Designing an antibody Fv against a Siphonobacter DUF6924 domain-containing protein

Target sequence: MATIPETEFPLILRTDFSNNDLVNMLYEEALKGNQEDEYTPYVEVLNDQSFEGFTPQDLLKLIPKDYAHNFMFILDSLTIQHPEHPFICLSLSEFTFGETLRFIPKELYILESNLFTANMLFEEFIDKTDIDGIFRATGWYS

Starting heavy chain (HC) and light chain (LC), each numbered sequentially: VH: EVQLQQSGPELEKPGASVKISCKASGYTITSYNMNWVKQSNGKSLEWIGNIYRYNGGTSYNQKFKGRATLTVDKSSSTAYMQLKSLTSEDSAVYYCARFDNHNLALDYWGQGTTLTVSS VL: DIQMTQSPASLSASVGETVTITCRASKNIRPYLAWYQQKQGKSPQLLVYNAKKLAEGVPSRFSGSGSGTQFSLKINSLQPEDFGSYYCQHSVGGSLTFGGGTKLEIK

Every structure and binding outcome here comes from prediction, and none has been measured.

1. Problem: What happens with HC F99L in CDR-H3 and LC Y49R in the framework? Solution: The design is predicted to bind better, and both swaps carry forward. HC Leu99 rests against target Asn119, as the phenylalanine did. LC Tyr49 had no steady contact, whereas the arginine forms a salt bridge with target Asp37. That charge pair plausibly helps, though neither swap is tested alone.

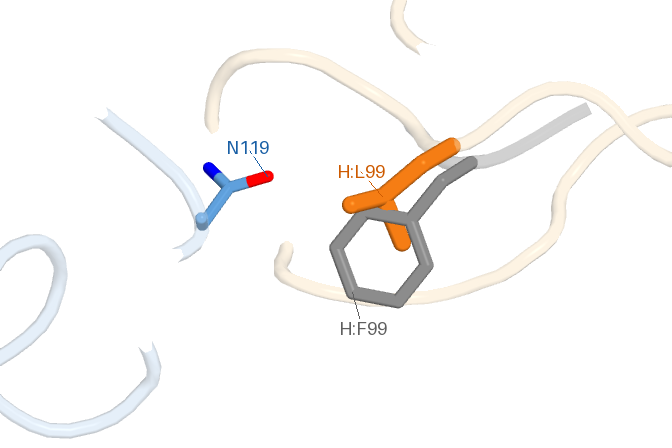
HC F99L beside target Asn119, with the old side chain gray, the new one orange and the target blue. In every panel, a dashed line is a polar contact in that particular model; only those that persist from model to model count as bonds in the text.

2. Problem: How do HC N103A in CDR-H3 and LC Y32H in CDR-L1 fare? Solution: This pair is predicted to bind worse and is dropped. LC His32 still lies against target Ser113, Phe116 and Thr117 and adds Tyr39, but lacks the tyrosine's hydrogen bond to Glu112. HC Ala103 gives up a faint contact with target Tyr39, and neighboring HC His102 loses its backbone hydrogen bond to that residue. Either swap could be responsible.

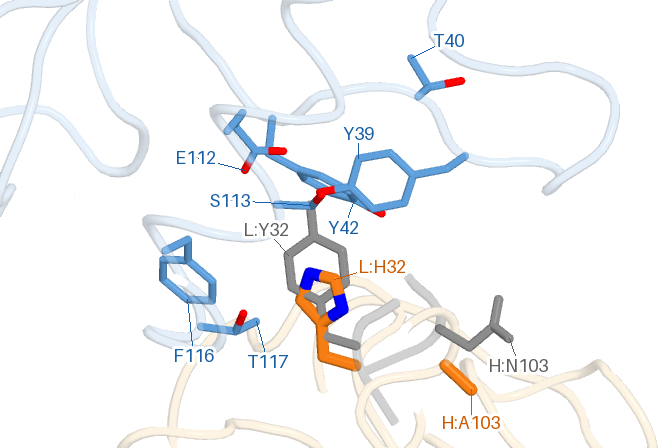
LC Y32H and HC N103A, with target residues including Tyr39, Glu112 and Phe116.

3. Problem: What about LC R30F in CDR-L1 with LC G93I in CDR-L3? Solution: Predicted binding is far worse, so neither stays. LC Arg30 lay against target Phe9, Tyr42 and Phe116 while pairing with Glu112, and LC Gly93 made a backbone hydrogen bond to target Phe116. The variant cannot be placed reliably, so lost charge and crowding by isoleucine are only possible explanations.

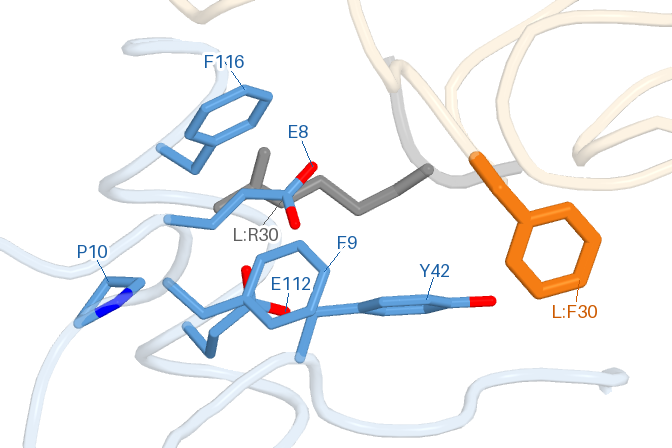
LC R30F laid onto the earlier design's pose, near target Phe9, Tyr42, Glu112 and Phe116.

4. Problem: What comes of removing two hydroxyls, through HC Y52F in CDR-H2 and LC Y32F? Solution: The variant is predicted to bind worse and is set aside. Both rings keep their packing, but HC Phe52 cannot hydrogen-bond to the backbone of target Ala118, nor LC Phe32 to target Glu112. HC Asn33 and Leu99 also lose hold of target Asn119, so the cost may extend beyond the hydroxyls.

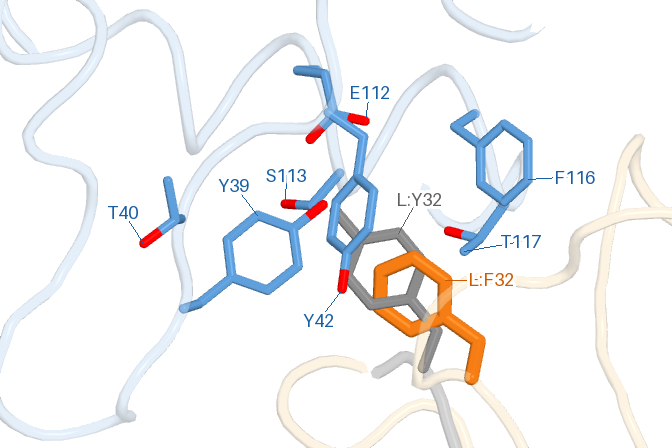
LC Y32F among target Tyr39, Glu112, Ser113, Phe116 and Thr117.

5. Problem: How does the design respond to HC R53S in CDR-H2 and LC R30Y? Solution: It is predicted to bind worse, and both arginines remain. LC Tyr30 keeps the contacts with target Phe9, Tyr42 and Phe116 but forfeits the salt bridge to Glu112. HC Ser53 loses the bridge to target Glu124. Positive charge seems useful at one or both of these acidic spots.

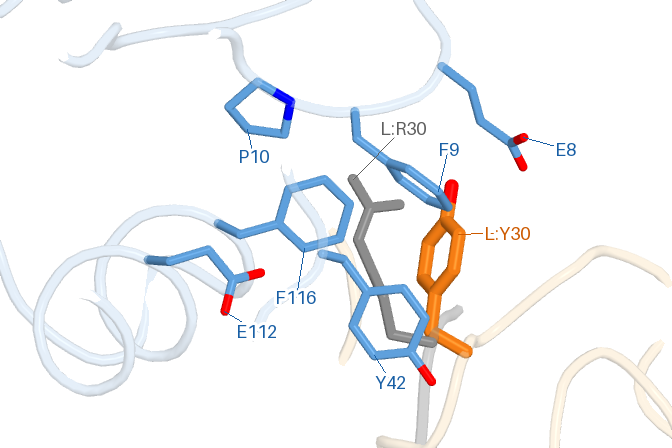
LC R30Y beside target Phe9, Tyr42, Glu112 and Phe116.

6. Problem: Where do HC R53Y and LC Y32E lead? Solution: Binding is predicted to be worse, and the pair is discarded. HC Tyr53 finds no steady contact to replace the salt bridge with target Glu124. LC Glu32 still touches target Phe116 and Thr117 but loses Ser113 and Glu112, whose negative charge may repel it.

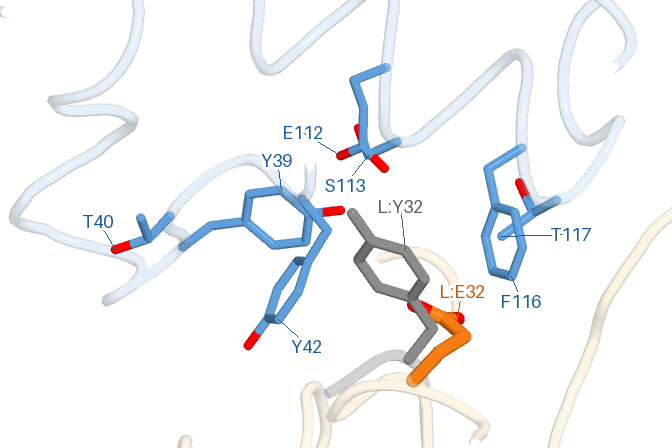
LC Y32E with target Glu112, Ser113, Phe116 and Thr117.

7. Problem: What follows from HC N33Y in CDR-H1 and LC N28K in CDR-L1? Solution: This design is predicted to bind far worse and goes no further. HC Asn33 hydrogen-bonded to the backbone of target Asn119, and LC Asn28 to target Glu8. A bulky ring may not fit where the small amide did, but there is no trustworthy model of the new complex to confirm it.

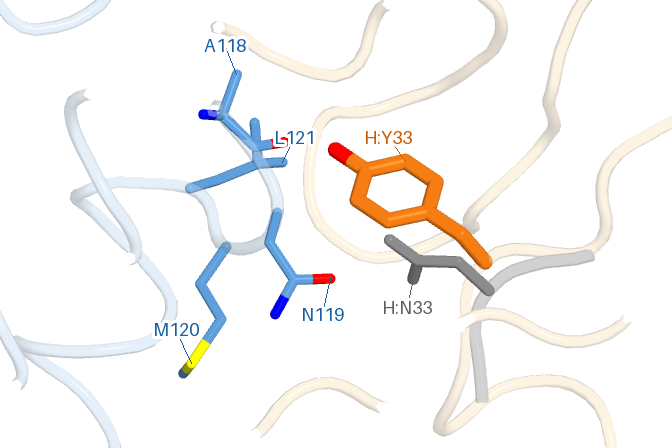
HC N33Y laid onto the earlier design's pose, beside target Ala118, Asn119, Met120 and Leu121.

8. Problem: What do HC N103L and, in CDR-L3, LC L96R bring? Solution: The result is predicted to bind better and becomes the best design so far. LC Leu96 had no steady contact, but the longer, polar arginine hydrogen-bonds to target Asn119. HC Leu103 loses the asparagine's light touch on target Tyr39, while HC Asn101 trades a backbone hydrogen bond to target Asn119 for packing against Asn119 and Met120. Both the new bond and this rearrangement may contribute.

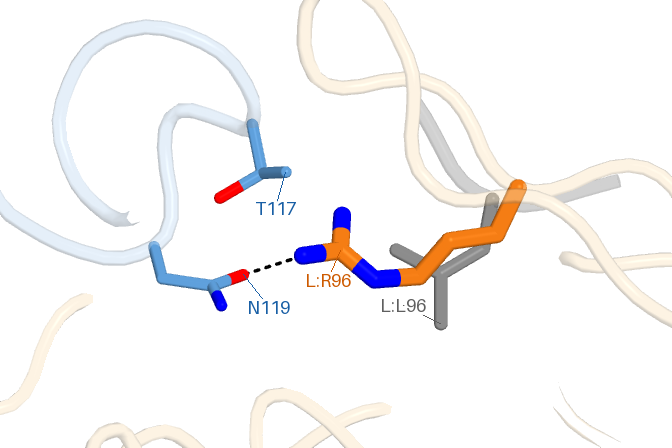
LC L96R beside target Thr117 and Asn119.

9. Problem: How do HC Y54F in CDR-H2 and LC G93S compare? Solution: Predicted binding is about the same, and the swaps are not adopted. HC Phe54 still covers target Glu123, Glu124 and Asp127, without the hydrogen bond to Asp127. LC Ser93 preserves the backbone bond to target Phe116. The ring appears to matter more than its hydroxyl, and the small serine seems tolerated.

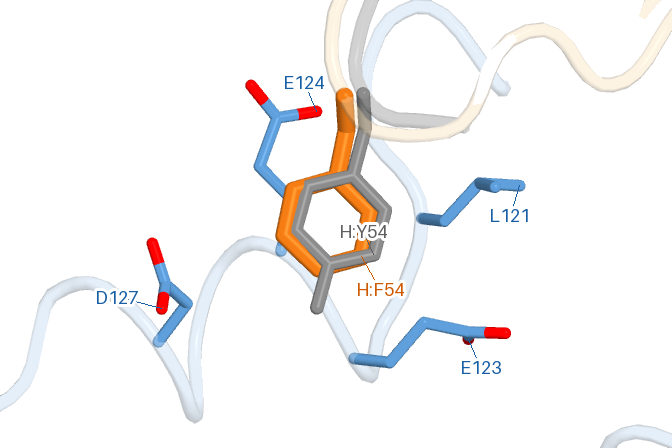
HC Y54F with target Leu121, Glu123, Glu124 and Asp127.

10. Problem: What happens with two valines, HC Y52V and, in CDR-H3, HC H102V? Solution: The variant is predicted to bind far worse and is rejected. HC Tyr52 bonded to the backbone of target Ala118 and leaned on Leu121, while HC His102 lay against target Trp140 and Tyr141. Valine probably lacks the reach of these rings, although the new binding geometry is uncertain.

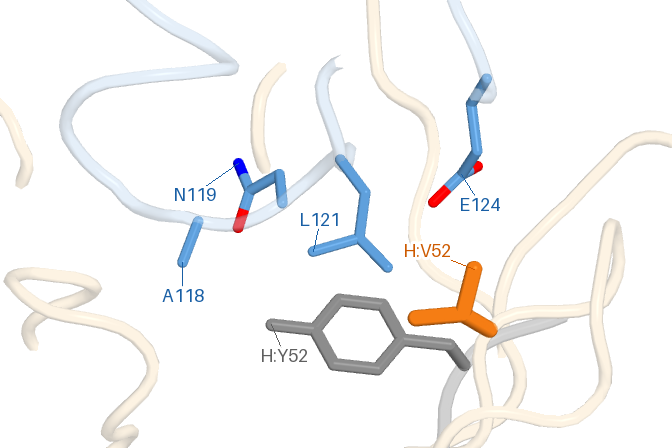
HC Y52V near target Ala118, Asn119, Leu121 and Glu124.

11. Problem: What about HC Y52P together with HC L104R in CDR-H3? Solution: Predicted binding is far worse, and neither is kept. Proline cannot supply the tyrosine's aromatic ring or hydroxyl. HC Leu104 only grazed target Ser113, Asn114, Thr117 and Asn119, where a long, charged arginine may be hard to accommodate. With no dependable placement of the variant, both explanations are tentative.

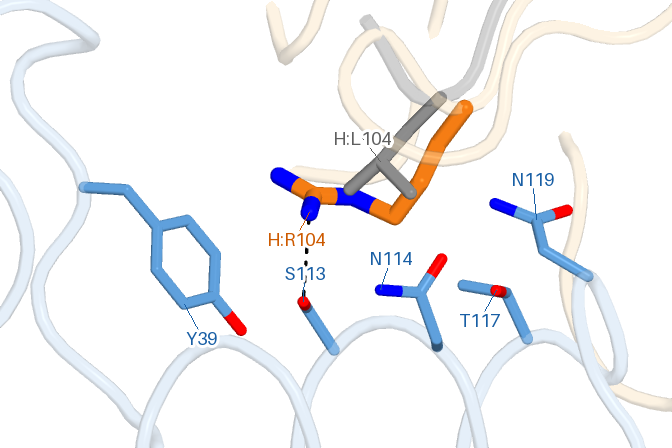
HC L104R among target Tyr39, Ser113, Asn114, Thr117 and Asn119.

12. Problem: How does CDR-H2 take HC Y52D and HC Y54T? Solution: This version is predicted to bind far worse, so both tyrosines stay. Their rings covered target Leu121, Glu123, Glu124 and Asp127. The new contacts cannot be read with confidence, but shorter side chains probably give up that packing, and aspartate brings negative charge toward an acidic helix.

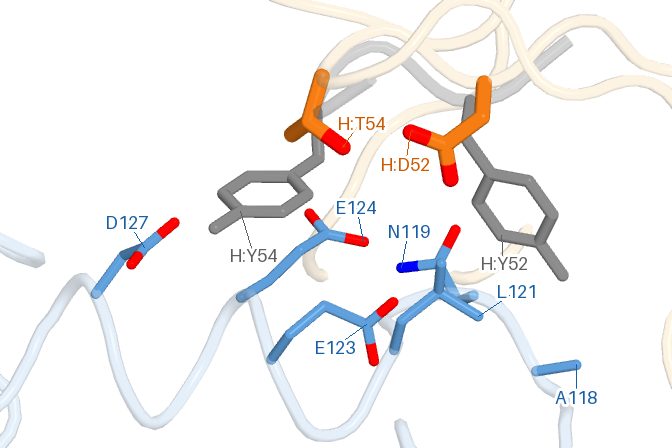
HC Y52D and HC Y54T, with target residues including Leu121, Glu123, Glu124 and Asp127.

13. Problem: What is the effect of HC Y52H with LC Y32R? Solution: The pair is predicted to bind far worse and is dropped. HC His52 stays against target Leu121, exchanging the Ala118 bond for hydrogen bonds to Glu124 and the Asn119 backbone. LC Arg32 forms a salt bridge with target Glu112 but loses Tyr39 and Ser113, and HC Asn101 leaves target Asn119 and Met120. These mixed changes do not explain so large a decline.

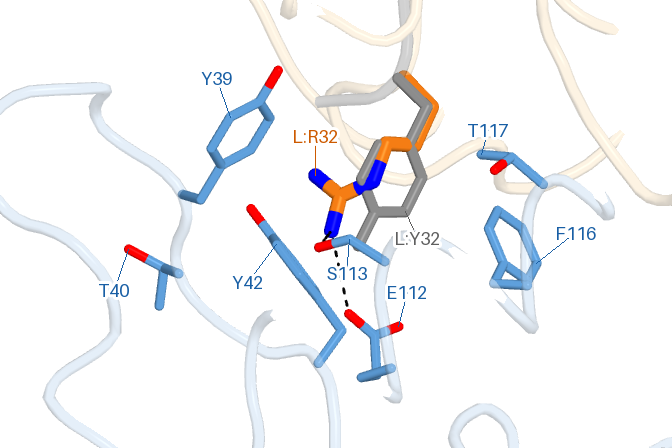
LC Y32R beside target Tyr39, Glu112, Ser113, Phe116 and Thr117.

14. Problem: How do LC N50S in CDR-L2 and LC S91G in CDR-L3 perform? Solution: The design is predicted to bind worse, leaving the best design so far unchanged. LC Ser50 turns a marginal contact with target Tyr39 into packing and a hydrogen bond. However, LC Gly91 only brushes target Thr117, where serine packed, and LC Tyr32 stops packing against target Tyr39. Those losses, or glycine's flexibility, may outweigh the gain.

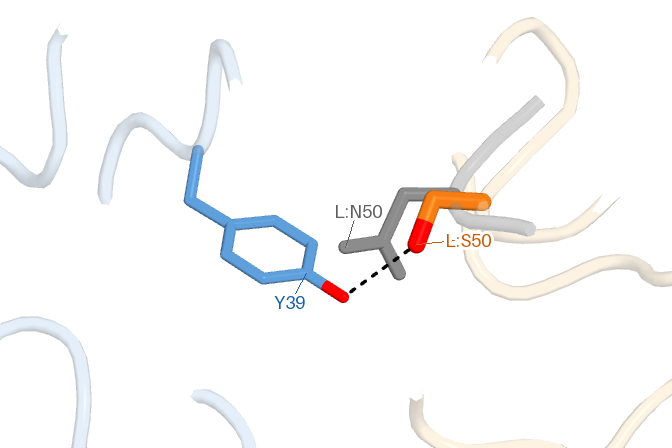
LC N50S beside target Tyr39.

15. Problem: What comes of LC Y32T with LC V92A in CDR-L3? Solution: The variant is predicted to bind better, and both swaps are kept. LC Thr32 packs against target Tyr39 and Thr117, giving up Ser113, Phe116 and the hydrogen bonds to Tyr39 and Glu112. LC Ala92 retains valine's contact with target Phe116. Meanwhile, HC His102 gains a hydrogen bond to the backbone of target Trp140, and HC Leu104 settles against target Ser113. Smaller side chains may let CDR-H3 seat more closely, though neither swap can be credited alone.

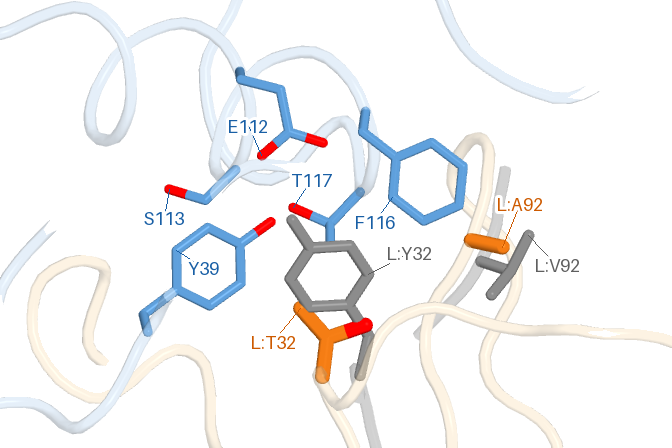
LC Y32T and LC V92A with target Tyr39, Glu112, Ser113, Phe116 and Thr117.

The overall best design comes from step 15 and carries HC F99L and N103L with LC Y32T, Y49R, V92A and L96R. It is predicted to bind far better than the start, with a confidently modelled interface.

Final sequences: VH: EVQLQQSGPELEKPGASVKISCKASGYTITSYNMNWVKQSNGKSLEWIGNIYRYNGGTSYNQKFKGRATLTVDKSSSTAYMQLKSLTSEDSAVYYCARLDNHLLALDYWGQGTTLTVSS VL: DIQMTQSPASLSASVGETVTITCRASKNIRPTLAWYQQKQGKSPQLLVRNAKKLAEGVPSRFSGSGSGTQFSLKINSLQPEDFGSYYCQHSAGGSRTFGGGTKLEIK

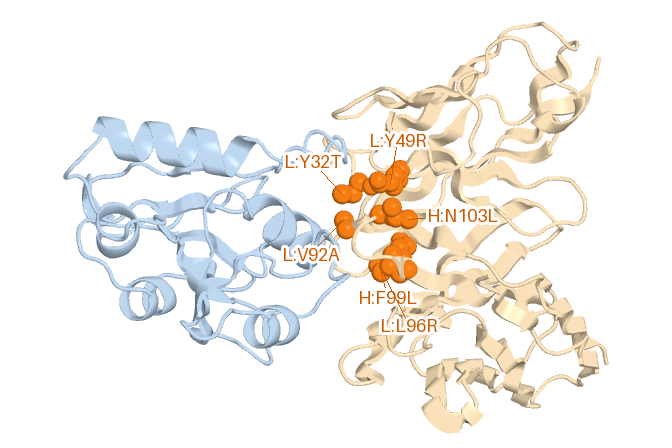
The whole final complex, with the target pale blue, the binder pale orange and side chains that differ from the start as orange spheres.

What does this target want from a binder? The predictions favor arginines facing its acidic residues: LC Arg30 at target Glu112, LC Arg49 at target Asp37 and HC Arg53 at target Glu124. Around the target's Ala118 to Leu121 loop, they favor hydrogen-bonding side chains, namely HC Asn33, HC Tyr52 and LC Arg96. Rings suit HC 54, over the acidic helix, and HC 102, beside target Trp140. Small residues suit LC 92 to 94, where the two glycines make backbone bonds to target Phe116 and Thr117. At LC 32, compact threonine is favored alongside LC Ala92, so a bond from that position to target Glu112 appears dispensable.

The predictions argue against removing the salt bridges at LC 30 and HC 53, adding bulk at HC 33 or LC 93, and putting histidine, phenylalanine or a charged residue at LC 32. Every variant that replaces HC Tyr52 is also predicted to bind worse. Because all swaps come in pairs, each of these single-position preferences remains an inference.